Fitting a minibinder to a metallo-beta-lactamase domain protein

The surface covered by this 94-residue minibinder lies mostly on loops of its target, a metallo-beta-lactamase domain protein from Oscillospiraceae. It offers a mixture of nonpolar side chains, charged groups and exposed backbone. All structures and binding outcomes described here are computed, and none is an experimental measurement.

Target sequence: MNVLNLPPLSQFGVNSYLIWDENMNGALIDAPYGGDYILKQIAEKGVKLKKILLTHGHCDHIASAAYVSYKTGAEIVIHSADREKLTNGKTNLTEYFGLPPVDPIGEATEIQDGDIVTVGELEFEVLHTPGHTSGSVCYILGDNMYCGDTLFKNSMGRTDMTDGSEKAMYESLAMLYDFDTKTDYKLFSGHGENSTMFEERAHNPYMKYAWEHFAGEE

Starting binder sequence: QNPFGMFAPGLSKQQFEARVEALSEMLKEGQAQVLEQQFGLDPELIEDAAEGKIPAEEVAEAILEAIQELREENPDATWQEVREAIEEKVEELQ

The two are predicted to dock like this:
């Protein structure tokens, strides 16, 4: 398994990740602005891009998805609760930022919590983590967690836009706090620097708050 | 409110340097479309950076500094406000 962090090249600062197996079958996690640069990196690595795995449907994470899919044939994957954001400027925030509409995405595969997304030999487990958006997910591959805008180093995603929910976010963070506590997942977030799950469990004030107030509710 | 989805925005030194490097590469390659769209850069500036008439790293640093400085004071700065701040900063290089 090979991972390339594509550095953020837009004013929104979105991290994107190119991941591929030994047979060069690859996945792209989020498709921010700068699709030509993304395509250049894919070509330079010799990756056969099969799928684009969207962590959520905000415009800064989906901006190049249609373009990259068109050029590579890759299938676009998104959680069902964020599917409508692929064409809705109110909920994907293009209208909020004054941006043109995202290029049309005609086909996307909808996923749910617990699904396995297969790319060659890569098997991504889908973990539904609503809060930033209703369809936010983390993708888990081995000891790597691609957490989009749910969890940041010493922070969390904002919850005050459209279908965001502070309660849902804290429930998701409480679940993550107790998720597979033996594995120190390397956290690859949508913005900012990488972290690890042990570091965030120990020091992230939002995870601490979530665990203290939202853990064990049934 | 942070328009990038982060509660406490800012880049580490390593992240800043990585972004400067990547953005410098885009400037040296003359990737005009995204540079104009995202950062409002003048096509002539992009061409000058690609030809080595202006150091691409200095342009990249100016862009990232303008974004960081503006959003420290106004986390909800719009796409156009960010482009305006970049324009002011890069004019100092010309």

In the starting design, several binder helices gather around the target loop running from Pro7 to Phe12, while the binder's N-terminal loop reaches target Ser155 and His191. Every substitution is in the binder and is made on the best design so far.

What happens to binding with Met26Val, which replaces a first-helix methionine resting against target Leu9? It likely goes up, and this becomes the best design so far. Valine keeps the Leu9 contact and adds target Tyr37, while binder Val34 and Gln37 now meet target Gly34 and Tyr33, respectively. A shorter nonpolar side chain may let the neighboring surfaces settle closer together.

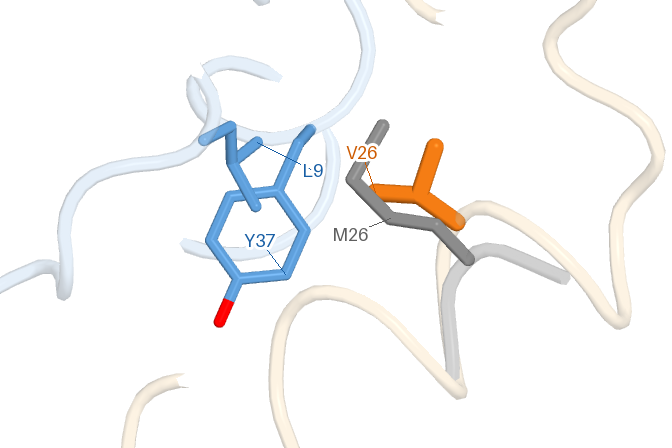
Met26Val, with the old side chain in gray, the new one in orange, and target Leu9 and Tyr37 in blue. Here and below, any dashes link polar atoms that lie close in one sampled model; the description keeps to bonds found in a majority of the models.

In the binder's second helix, Gln38 lies against target Ser10 and Tyr33 and hydrogen-bonds with target Gln11. Is Gln38Arg expected to keep, gain or lose binding? It is likely to lose a great deal, and the substitution is dropped. The binder can no longer be placed reliably on the target. Arginine may be too long for this site, or its charge may be hard to bury.

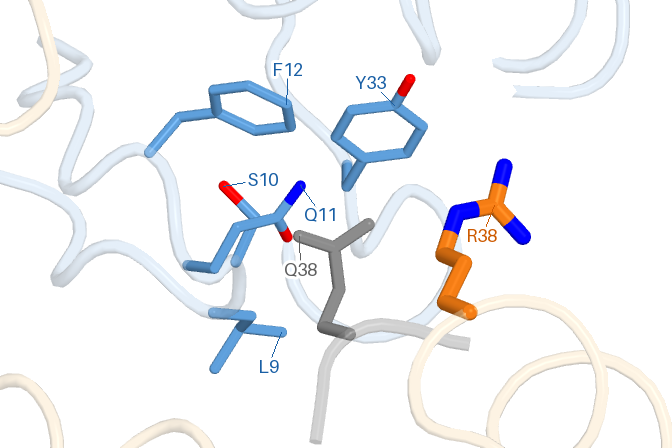
Gln38Arg beside target Ser10, Gln11 and Tyr33.

What does Met6Tyr do, at a binder loop position that touches target Phe152? It has little predicted effect, so methionine stays. The tyrosine only grazes target Phe12 and Arg158, which suggests that its ring finds no snug place to add useful packing.

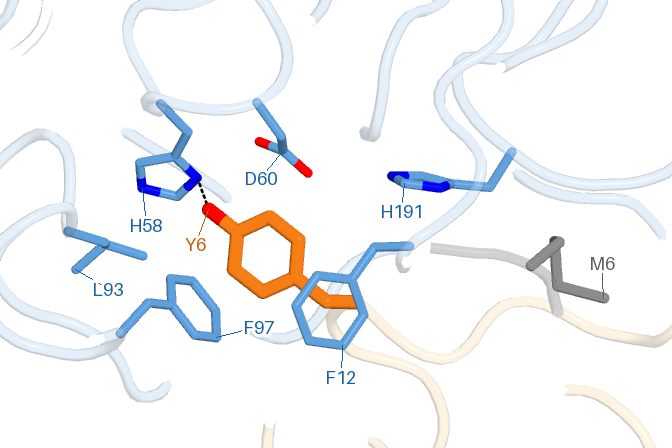
Met6Tyr with target residues including Phe12, Phe97 and His191, the old binder overlaid on the new pose.

Leu23, in the binder's first helix, contacts target Leu9. What happens to binding with Leu23Glu? It likely falls sharply, and leucine is retained. No dependable bound arrangement emerges. A plausible reason is that glutamate would have to shed water beside a nonpolar side chain that offers its charge nothing in return.

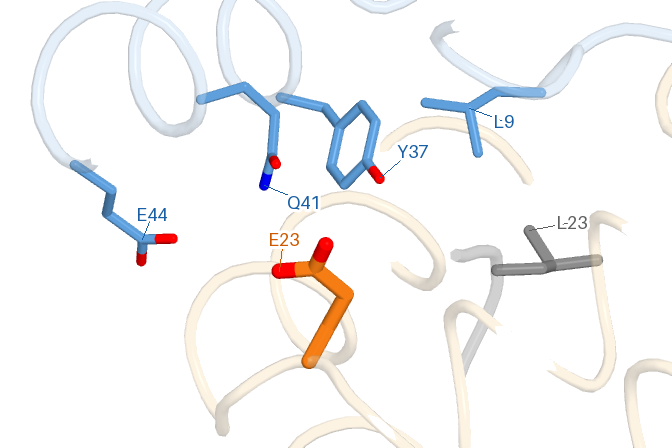
Leu23Glu overlaid on the earlier design's pose, near target Leu9, Tyr37, Gln41 and Glu44.

Binder Gln31 sits in a loop and just brushes target Asp36 and Tyr37. Should we expect Gln31Asp to keep, gain or lose binding? It is likely to gain, and the substitution is carried forward. The contacts do not explain this result. The aspartate puts a negative charge near that of target Asp36, and packing against target Lys40, Gly34 and Tyr33 is lost elsewhere.

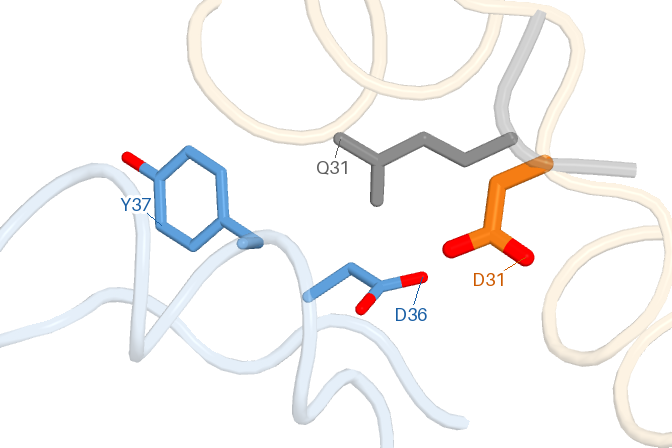
Gln31Asp next to target Asp36 and Tyr37.

How about Ala22Asp, where a small first-helix side chain nestles against target Pro7 and Tyr37? It impairs predicted binding, so alanine stays. Aspartate keeps only the Pro7 contact, and the binder shifts. Binder Asp76 gains a hydrogen bond to target Tyr96, but binder Gln15 and Arg19 lose theirs to the backbone of target Gly192 and Ser10. A charged group probably fits poorly against the proline and tyrosine rings.

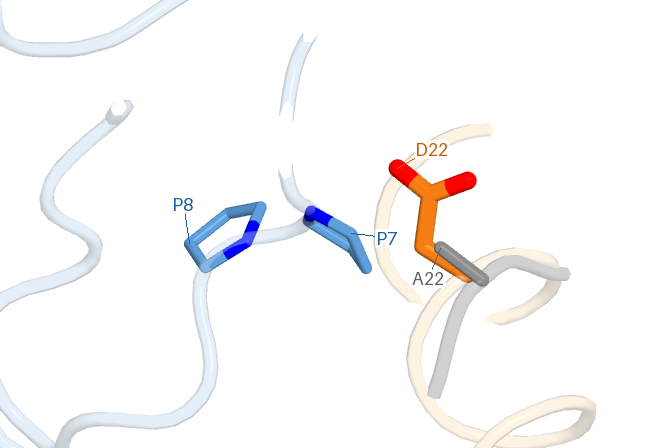
Ala22Asp with target Pro7 and Pro8, the old binder overlaid on the new pose.

Along the binder's first helix, Arg19 hydrogen-bonds to the backbone of target Pro8 and Ser10, Ala22 meets target Pro7 and Tyr37, and Leu23 now lightly contacts target Leu9. What happens when Arg19Lys, Ala22Asn and Leu23Ser are made together? Binding likely drops steeply, and none is kept. The bound position is too uncertain to describe. Making a nonpolar helix face more polar could be the cause, though the separate effects cannot be untangled.

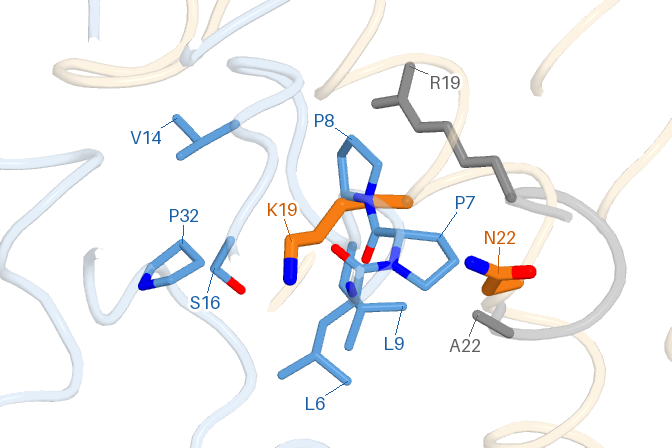
Arg19Lys and Ala22Asn overlaid on the earlier design's pose, near target Pro7, Pro8 and Leu9.

Phe4, in the binder's N-terminal loop, has no consistent target contact in the best design so far. Would Phe4Lys keep, gain or lose binding? It is likely to keep about the same binding, and phenylalanine remains. Lysine skims target Gly157 through Asp160 as the binder shifts. Nearby binder residues gain contacts with target Ser155, Met156 and Arg158, while contacts with target Pro8, Gln11 and Phe12 are lost elsewhere. These changes may roughly cancel.

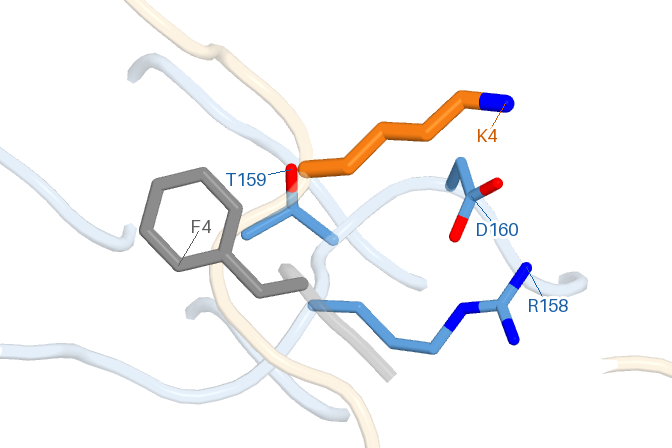
Phe4Lys with target Arg158, Thr159 and Asp160, the old binder overlaid on the new pose.

Binder Met6 leans on target Phe97 in the best design so far. What is the effect of Met6Pro? It improves predicted binding and is adopted. Proline makes no lasting target contact itself, but binder Phe4 now meets target His191, and binder Glu25 meets target Lys40 while also nearing the like charge of target Glu44. Because proline restricts the backbone, it may help indirectly by holding the loop in a useful shape.

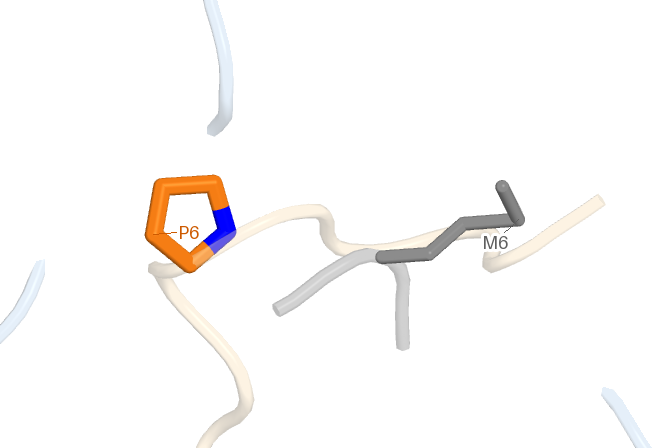
Met6Pro, with the old binder overlaid on the new pose and no target residue near enough to draw.

What happens to binding with Ile67Val, which trims a fourth-helix side chain lying against target Gln11? It likely goes down, so isoleucine stays. Valine still touches Gln11, and contacts form elsewhere with target Phe12 and Tyr96. However, binder Phe4 and Pro9 lose their packing against target His191, and Pro9 also leaves target Gly192. The smaller side chain may subtly change how the binder sits, at the expense of its N-terminal loop.

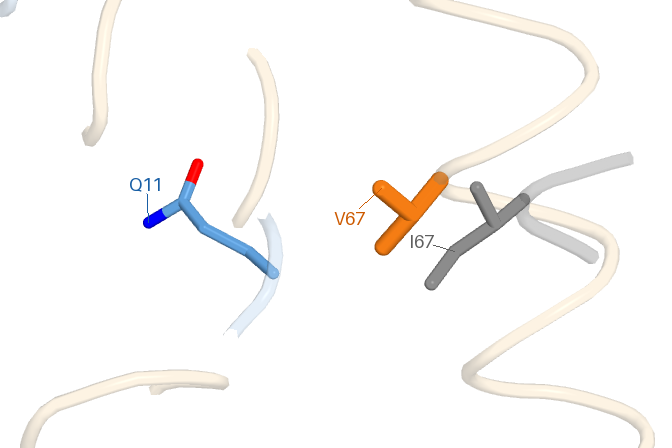
Ile67Val beside target Gln11.

Binder Ala8, in a loop, has no regular partner, and binder Arg19 bonds to the backbone of target Pro8 and Ser10. In the binder's fifth helix, Trp79 contacts target Gln11, Phe12 and Leu99. Are Ala8Glu, Arg19Gln and Trp79Leu together expected to keep, gain or lose binding? They are likely to gain, and all three are carried forward. Glu8 remains unengaged, while Gln19 rests on target Pro8 without the former hydrogen bonds. Leu79 preserves the tryptophan's contacts, including a backbone hydrogen bond to target Gln11, and adds target Phe97. A better nonpolar fit may outweigh contacts lost here and elsewhere, but no single substitution can be credited.

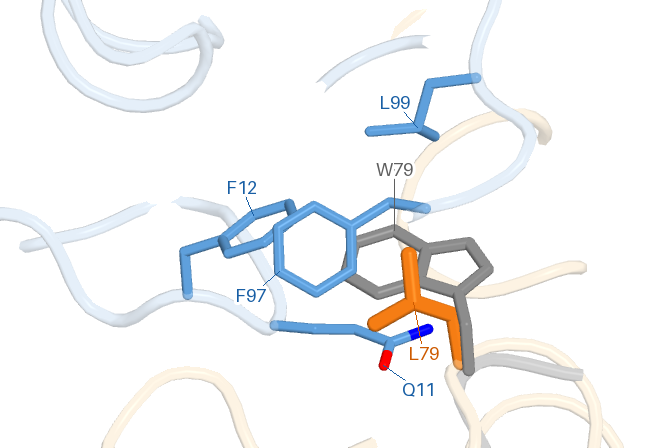
Trp79Leu among target Gln11, Phe12, Phe97 and Leu99.

What about Gln38Leu, where the glutamine meets target Ser10 and Tyr33 and bonds through its backbone to target Gln11? It impairs predicted binding and is set aside. Leucine keeps the backbone bond and the Tyr33 contact, but trades target Ser10 for Leu99. A backbone hydrogen bond between binder Gly10 and target Glu193 also disappears. Glutamine's shape and polar tip may suit this partly polar site better than a branched hydrocarbon does.

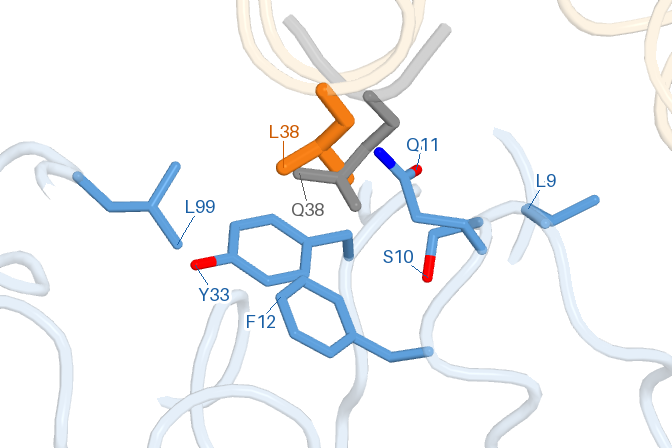
Gln38Leu with target Ser10, Gln11, Tyr33 and Leu99.

Gly5, in the binder's N-terminal loop, makes only glancing contact with target Arg158. What happens to binding with Gly5Ala? It likely goes down, and glycine is kept. Alanine takes over the contact with target His191 from binder Phe4, which moves to target Phe97, and binder Asn2 and Phe7 lose their hold on target Arg158. Glycine may allow a loop conformation that even an added methyl group disturbs.

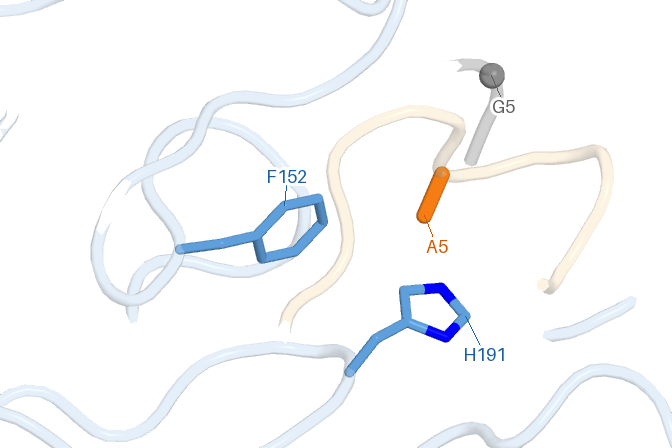
Gly5Ala with target Phe152 and His191, the old binder overlaid on the new pose.

In the binder's first helix, Ala18 brushes target Pro7 and Glu29 forms a salt bridge with target Lys40, while binder Leu79 sits among target Gln11, Phe12, Phe97 and Leu99. Should a design with Ala18Gly, Glu29Arg and Leu79Met keep, gain or lose binding? It is likely to lose heavily, and all three are discarded. Gly18 still brushes Pro7, Arg29 scarcely reaches Lys40, and Met79 no longer meets Leu99. The broken salt bridge, the reduced packing and glycine's tendency to loosen helices could each contribute.

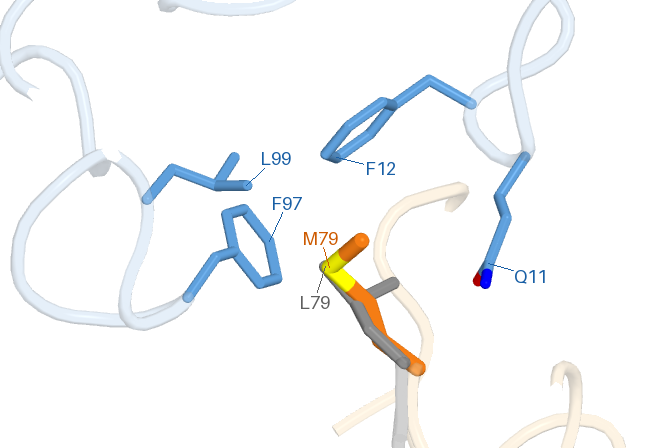
Leu79Met among target Gln11, Phe12, Phe97 and Leu99.

What does Gln38Pro do, replacing the glutamine that contacts target Ser10, Gln11 and Tyr33? It severely impairs predicted binding, so glutamine stays. Proline keeps the same local contacts, which therefore do not explain the loss, although binder Leu79 gives up its backbone hydrogen bond to target Gln11. Lacking a backbone amide hydrogen, proline may strain the second helix.

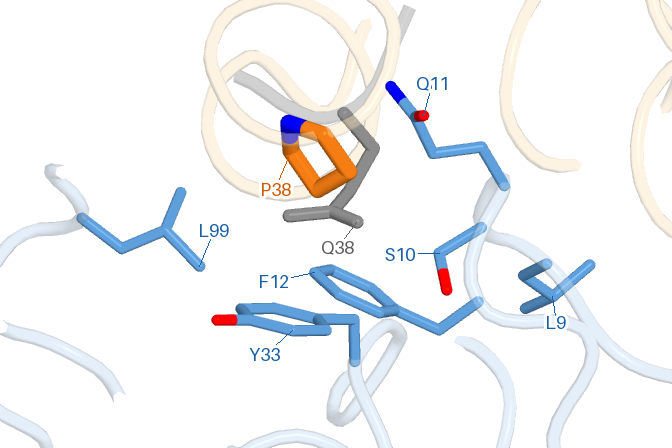
Gln38Pro beside target Ser10, Gln11 and Tyr33.

What happens to binding when Ile67His replaces the isoleucine resting on target Gln11? It likely goes far down, and isoleucine is retained. There is no trustworthy bound structure from which to read new contacts. Together with the valine result, this suggests a closely fitted position that favors isoleucine over either a smaller side chain or a polar ring.

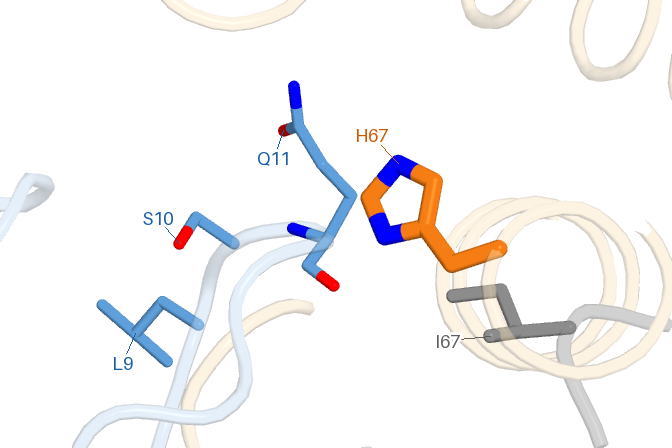
Ile67His near target Leu9, Ser10 and Gln11.

The best design overall combines Met6Pro, Ala8Glu, Arg19Gln, Met26Val, Gln31Asp and Trp79Leu. It is predicted to bind far better than the starting design, and its interface is modelled with confidence.

Final binder sequence: QNPFGPFEPGLSKQQFEAQVEALSEVLKEGDAQVLEQQFGLDPELIEDAAEGKIPAEEVAEAILEAIQELREENPDATLQEVREAIEEKVEELQ

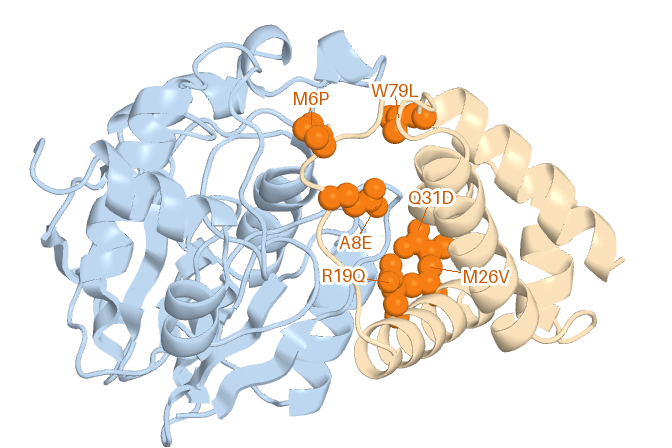
The whole final complex, with the target in pale blue, the binder in pale orange, and side chains that differ from the start as orange spheres.

The predictions favor a binder that surrounds the target loop from Pro7 to Phe12. Along the first helix, small or medium nonpolar side chains, binder Ala22, Leu23 and Val26, cover target Pro7, Leu9 and Tyr37, and binder Glu29 supplies a negative charge for target Lys40. Around target Gln11, glutamine is the preferred residue of those tried at binder position 38, as is isoleucine at 67, with binder Phe39 and Val82 completing the enclosure. Leucine at binder position 79 reaches target Phe12, Phe97 and Leu99, though its benefit is seen only in combination.

The binder's N-terminal loop holds a second patch around target Arg158, His191 and Glu193. Here the predictions favor glycine at binder position 5 and proline at 6, probably for their effects on backbone shape. They also favor aspartate at binder position 31, for reasons the contacts leave unclear. They argue against negative charge at binder positions 22 and 23, against arginine, leucine or proline at 38, and against valine or histidine at 67.